# Reading a nanobody interface on 4a-hydroxytetrahydrobiopterin dehydratase

A phenylalanine projecting from a β-strand, next to a helix carrying both apolar and charged side chains, marks this site on 4a-hydroxytetrahydrobiopterin dehydratase from Pseudomonadota. The binder is a 116-residue nanobody. All structures and binding outcomes here are computed predictions, and none comes from an assay.

Target: MNVAKLPDGWESRGKPPTLFRRFVFGRYNETRDFLDALAALTDEAGLHPQNINFASTYVNITLDANDSGELGEAELSLATRINQLYLKKSD

Starting nanobody: EVQLVESGGGLVQPGRSLTLSCAASGFTVSTNFMGWYRQAPGKQRELVAAIYEKFIQEADSVKGRFTISRDNAKNSIYLQMNSLRPEDTALYYCAATDFDREKIYWGQGTQVTVSS

Modelled complex:
Amino acid sequence: MNVAKLPDGWESRGKPPTLFRRFVFGRYNETRDFLDALAALTDEAGLHPQNINFASTYVNITLDANDSGELGEAELSLATRINQLYLKKSD
Amino acid sequence: EVQLVESGGGLVQPGRSLTLSCAASGFTVSTNFMGWYRQAPGKQRELVAAIYEKFIQEADSVKGRFTISRDNAKNSIYLQMNSLRPEDTALYYCAATDFDREKIYWGQGTQVTVSS
């Protein structure tokens, strides 16, 4: 039986629980590319993070609990998919 | 040549409203990262609001009172400031990030003073 675990780099905080992760970038265009991919992902998924706080070199993302007050499969899956956008390419 | 020109600052009483404008030339606001910053005397410059594509952010200290917006036809961004307080007194700067040049462009600033 699989035990649910928070996606890498995300932390849970608050009641009801939320997921939070800060993504940092070494170059401005990496931040832009991530934001562009994030927009496409959230449109496709039909799920929008509660909060997206950003600047030239970082994006902070907060996902709220679902209507039942829990971090459900949809929220955990979205967090995992967002992580995949962050994976750096080899130069 | 990139130029950012702020306008709309002034002296107002607490509780009143102001709208700041930033007109850009040499730079397209619709596809780039734009923001409003402010710097009060003796303080560090801080981000007030930012916009990029569909993403909008206002700082917690001004959330619910200040709103950033963009008019692509005028190549401009705006900051609507409602319920102004004395602590909002600062020099307000428009800024633009050029992702390809790795450079941030700054306007000259427009003064907002909130006082009786």

Numbering runs sequentially along each chain rather than by an antibody scheme. In the starting model, CDR1 and CDR2 gather around that phenylalanine, target Phe54, while CDR3 covers target Tyr28 and its neighbours. Each mutant is made from, and compared with, the incumbent, the best design so far.

## F55M

Binder Phe55, in CDR2, nestles between helix and strand against target Leu35, Leu38, Ala39, Ile52 and Phe54. With methionine there, the mutant is predicted to bind far worse. No reliable pose emerges, but the result suggests that a flexible apolar chain cannot stand in for a broad, rigid ring.

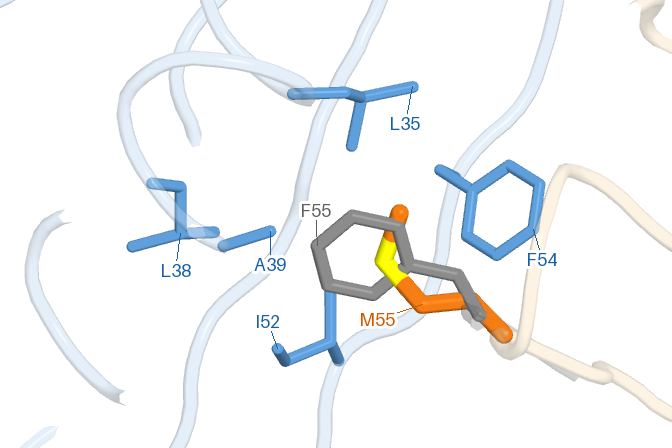
F55M, with the old side chain in gray, the new one in orange, and target Leu35, Leu38, Ala39, Ile52 and Phe54 in blue. Dashes in these pictures mark polar contacts in a single prediction; the text goes by what most predictions agree on, which may be fewer bonds.

## K54F

Lys54 of CDR2 lies against target Ala39 and forms a salt bridge with Asp43. Replacement by phenylalanine is expected to reduce affinity. The mutant's placement is uncertain, though losing the charge pair is a plausible cause.

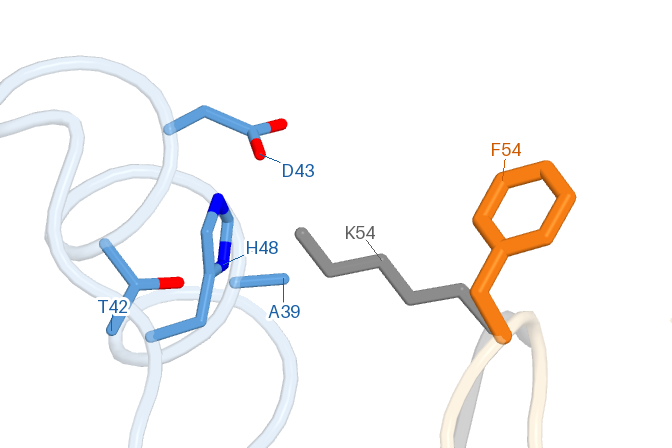
K54F beside target Ala39, Thr42, Asp43 and His48.

## T97N

In CDR3, Thr97 touches target Tyr28 and hydrogen-bonds to Ser56. Asparagine leaves predicted binding about the same, so the incumbent stays.

Asn97 keeps both contacts, suggesting that either small polar residue serves. Elsewhere, binder Lys54 gains a hydrogen bond to target Thr42, binder Phe99 loses touch with target Asn29, and binder Glu102 gives up its hydrogen bonds to the target backbone.

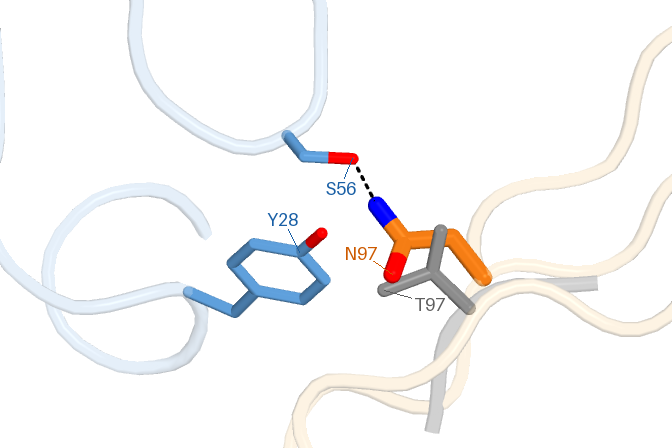
T97N with target Tyr28 and Ser56.

## E102S

Glu102 of CDR3 rests on target Arg27 and Tyr28 and hydrogen-bonds to the backbone of Tyr28 and Asn29. The serine mutant is expected to be a much weaker binder, and it cannot be placed with confidence. Serine probably lacks the reach and the negative charge that suit a spot beside an arginine and the start of a helix.

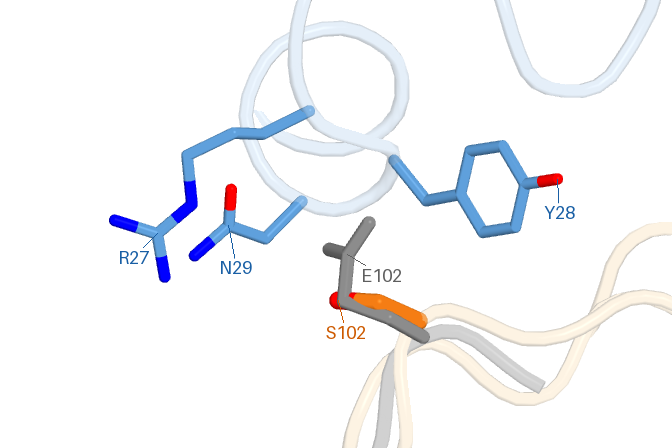
E102S near target Arg27, Tyr28 and Asn29.

## E102I

The same binder glutamate, lying across target Arg27 to Asn29, now becomes isoleucine. This replacement is expected to reduce affinity sharply, and again there is no dependable pose. Apolar bulk does not substitute either. Since the T97N mutant loses the backbone hydrogen bonds at no net cost, the charge itself may matter more than those bonds.

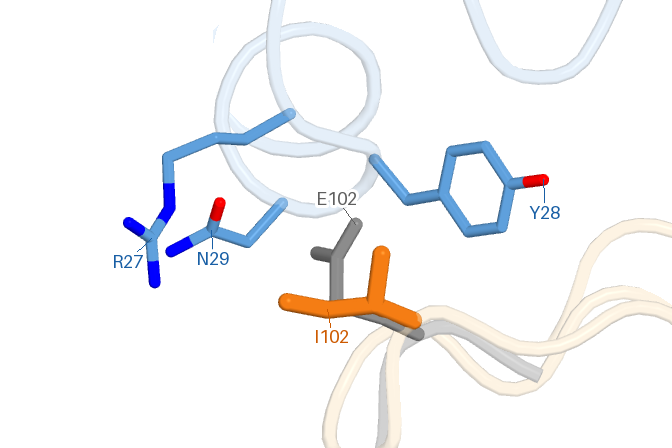
E102I near target Arg27, Tyr28 and Asn29.

## E53S

Glu53 of CDR2 only grazes target Asp36. With serine in its place, the mutant is predicted to bind better and becomes the incumbent.

Ser53 merely brushes target Ala39. Binder Lys54 gains a hydrogen bond to target Thr42, while binder Glu102 loses its bond to the backbone of target Asn29. The likely benefit is the removal of a negative charge facing a helix that carries Asp36 and Asp43.

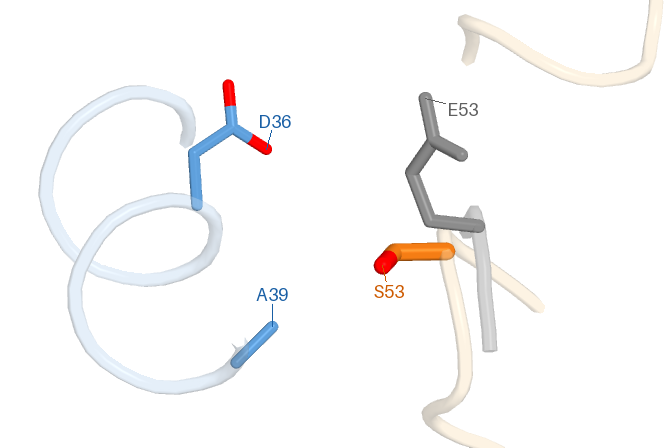
E53S with target Asp36 and Ala39.

## Y52T

Tyr52 of CDR2 lies against target Arg32, Leu35, Asp36 and Phe54 and hydrogen-bonds to Asp36. Threonine here is expected to make a far weaker binder. The model offers no convincing complex. Although threonine has a hydroxyl, it is presumably too short to reach the aspartate or fill the space left by the ring.

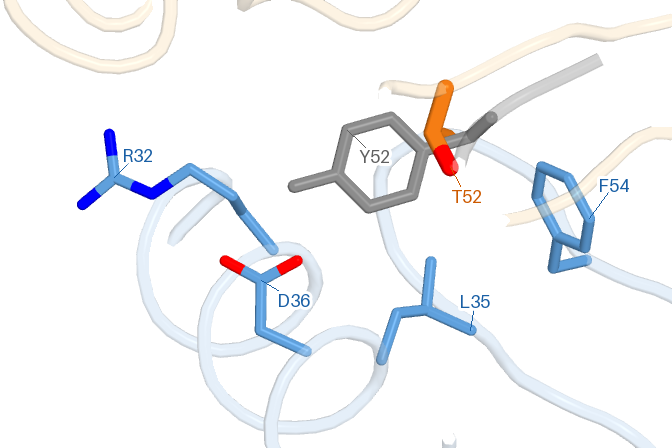
Y52T among target Arg32, Leu35, Asp36 and Phe54.

## F55Y

This replacement adds a hydroxyl to binder Phe55, the ring seated among target Leu35, Leu38, Ala39, Ile52 and Phe54. The mutant is predicted to bind worse.

Tyr55 keeps most of that packing and hydrogen-bonds to the backbone of target Ala39, but loses contact with Leu38. The new bond probably fails to repay the cost of fitting a polar group into an apolar recess.

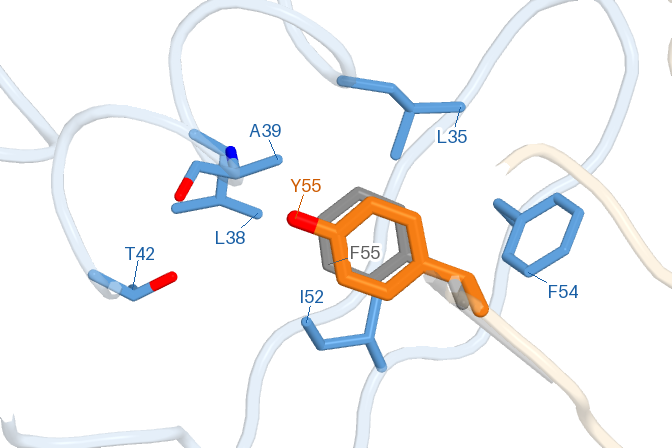
F55Y with target Leu35, Leu38, Ala39, Thr42, Ile52 and Phe54.

## I51H

Ile51 of CDR2 makes only glancing contact with target Phe54. Histidine is expected to leave affinity essentially unchanged and is not carried forward. His51 is just as peripheral, which may explain the indifference.

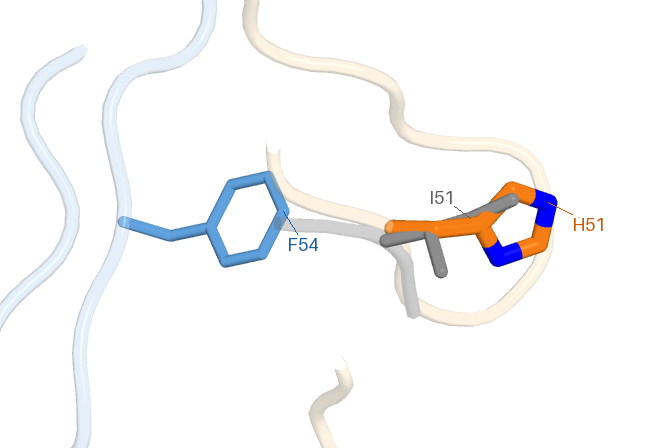
I51H near target Phe54.

## F55K

Lysine now takes the place of binder Phe55, between the target's helical Leu35, Leu38 and Ala39 and its strand residues Ile52 and Phe54. A large reduction in affinity is expected. There is no trustworthy pose to inspect, but burying a charge among these side chains should be costly.

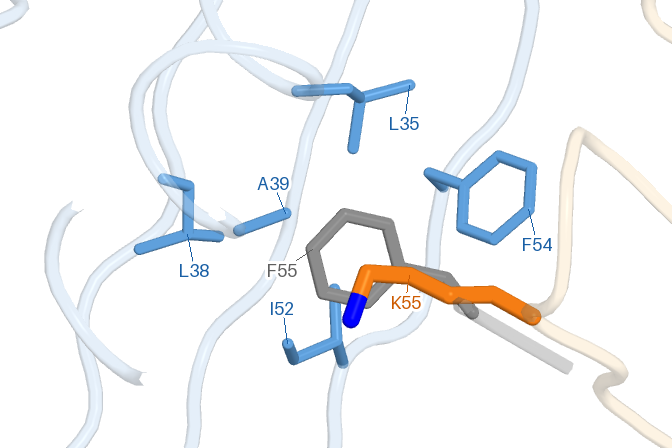
F55K with target Leu35, Leu38, Ala39, Ile52 and Phe54.

## E58Y

Glu58 of CDR2 has no persistent contact with the target. Its replacement by tyrosine is expected to enhance affinity, and it joins E53S in the incumbent. Tyr58 finds no steady partner either, so the contacts do not explain the gain.

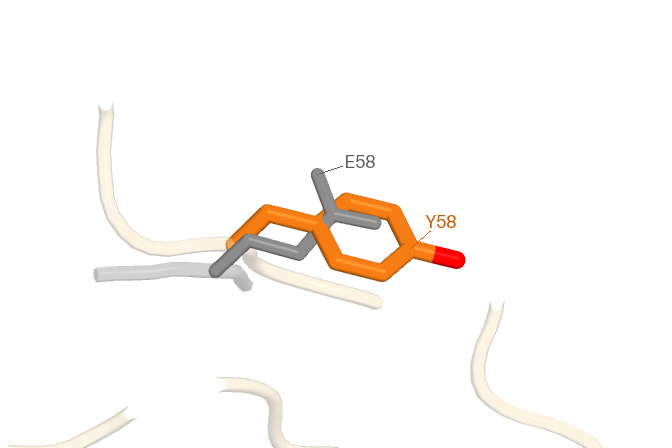
E58Y, with no target residue close enough to be drawn.

## Y52E

Binder Tyr52, which spans target Arg32, Leu35 and Phe54 and hydrogen-bonds to Asp36, becomes glutamate. The mutant is predicted to bind much worse, with no well-defined pose. Like threonine, glutamate forfeits the aromatic packing, and it would probably also set its charge against that of target Asp36.

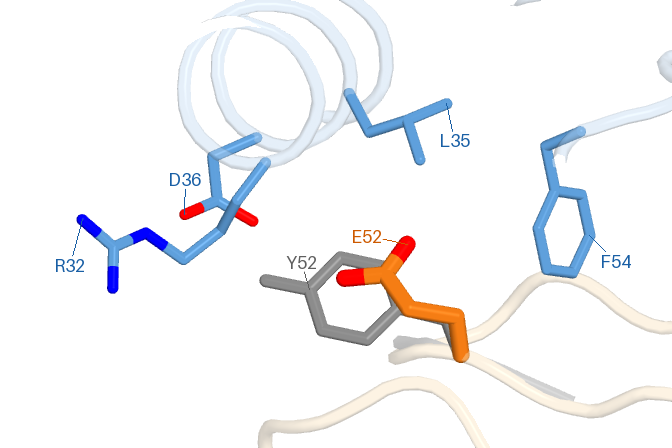
Y52E laid onto the earlier design's pose, with target Arg32, Leu35, Asp36 and Phe54.

## F99Y

Phe99 of CDR3 leans on target Tyr28 and Arg32. The tyrosine mutant is predicted to bind about equally well, so phenylalanine stays.

Tyr99 keeps those contacts, touches target Asn29, and adds a backbone hydrogen bond with Asn29 and a hydrogen bond to target Asp33. In CDR1, Thr31 and Phe33 gain backbone hydrogen bonds with target Arg32 and Tyr28, respectively. The losses include the salt bridge between binder Asp100 and target Arg32, and the changes appear to cancel.

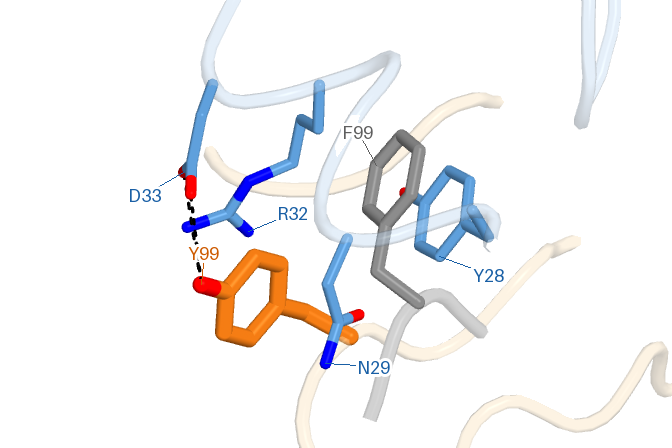
F99Y with target Tyr28, Asn29, Arg32 and Asp33.

## Q57E

Gln57 of CDR2 runs along target Asn53 and Phe54, hydrogen-bonding to the latter's backbone. With glutamate, the nanobody is expected to be a weaker binder.

Glu57 retains these contacts and even adds a hydrogen bond to target Asn53, while binder Phe33 loses touch with target Leu35 and Ser56. Stripping water from a carboxylate that has no positive partner may cost more than the extra bond returns.

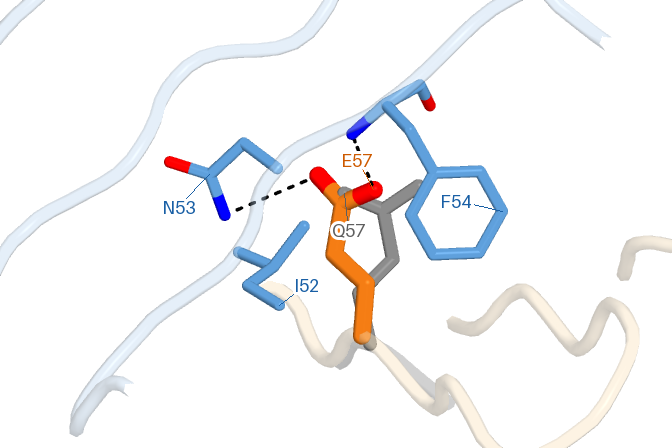
Q57E alongside target Ile52, Asn53 and Phe54.

## F55Q

Glutamine replaces binder Phe55 in the recess lined by target Leu35, Leu38, Ala39, Ile52 and Phe54. This mutant is predicted to bind far worse, and its docking is unresolved. A polar amide seems to suit the site poorly, in keeping with a preference for a wholly apolar ring.

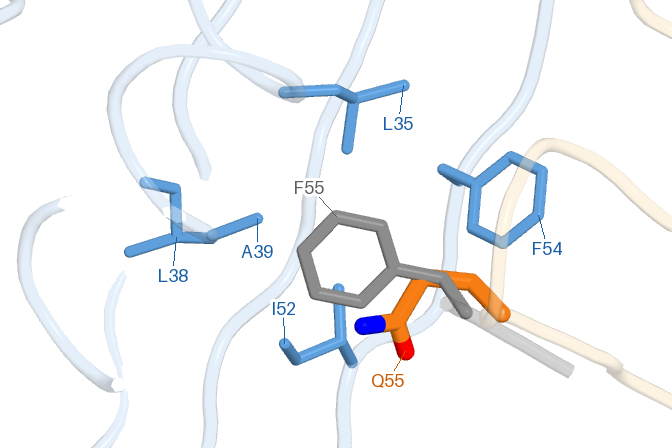
F55Q with target Leu35, Leu38, Ala39, Ile52 and Phe54.

## F33I

In the incumbent, Phe33 of CDR1 contacts target Leu35, Phe54, Ala55 and Ser56. The isoleucine mutant is expected to be a stronger binder and takes over as incumbent.

Ile33 touches only target Phe54 and Ala55. Binder Ile104 gains contact with target Tyr28, while binder Lys54 loses a hydrogen bond to the backbone of target Ala39. The smaller side chain may let the neighbouring loops settle more comfortably, despite its narrower footprint.

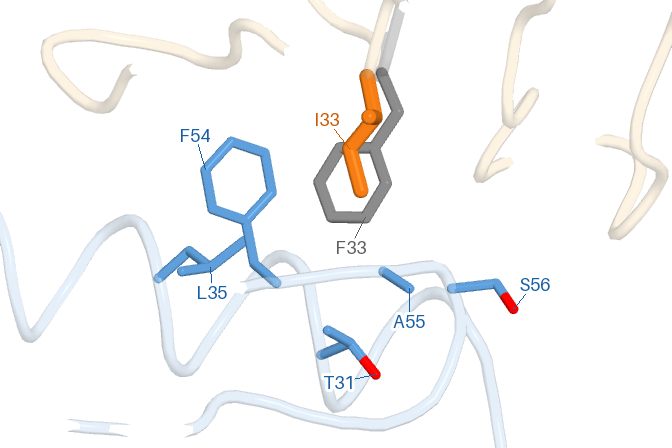
F33I with target Thr31, Leu35, Phe54, Ala55 and Ser56.

## F33I+E53S+E58Y

The best design of the series carries F33I+E53S+E58Y. It is predicted to bind far better than the starting nanobody, and its interface is modelled with confidence.

Final nanobody: EVQLVESGGGLVQPGRSLTLSCAASGFTVSTNIMGWYRQAPGKQRELVAAIYSKFIQYADSVKGRFTISRDNAKNSIYLQMNSLRPEDTALYYCAATDFDREKIYWGQGTQVTVSS

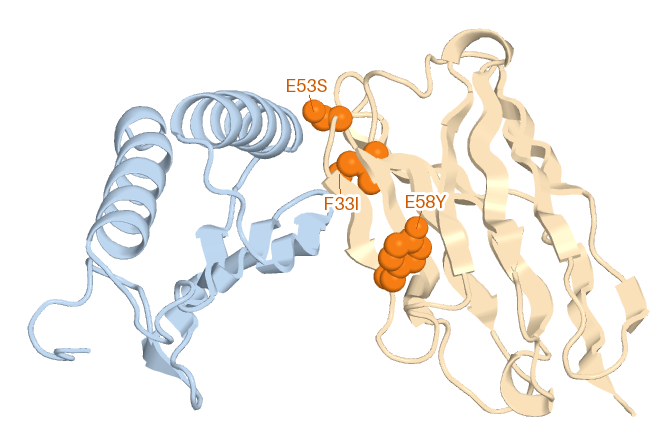
The final complex, with the target in pale blue, the binder in pale orange, and the side chains of F33I+E53S+E58Y as orange spheres.

## What this target wants

The predictions favor an aromatic core in CDR2: phenylalanine at binder position 55 for the apolar recess, and tyrosine at 52 to cover target Leu35 and Phe54 while bonding to Asp36. Around target Phe54, they prefer isoleucine to phenylalanine at binder position 33, and neutral glutamine to glutamate at 57.

At the rim they favor matched charges. In the final model, binder Lys54 pairs with target Asp43, and binder Glu102 with target Arg27. Binder Asp100 pairs with target Arg32, though no mutant tests it directly. Serine at binder position 53 and tyrosine at 58 are preferred to glutamate, the latter for no visible reason, while positions 51, 97 and 99 tolerate the replacements tried.

The predictions argue against removing either CDR2 ring at 52 or 55, putting polar groups into the recess, giving up the charges at 54 and 102, and facing the target's acidic patch with another acid. Extra hydrogen bonds alone are a poor guide to better predicted binding.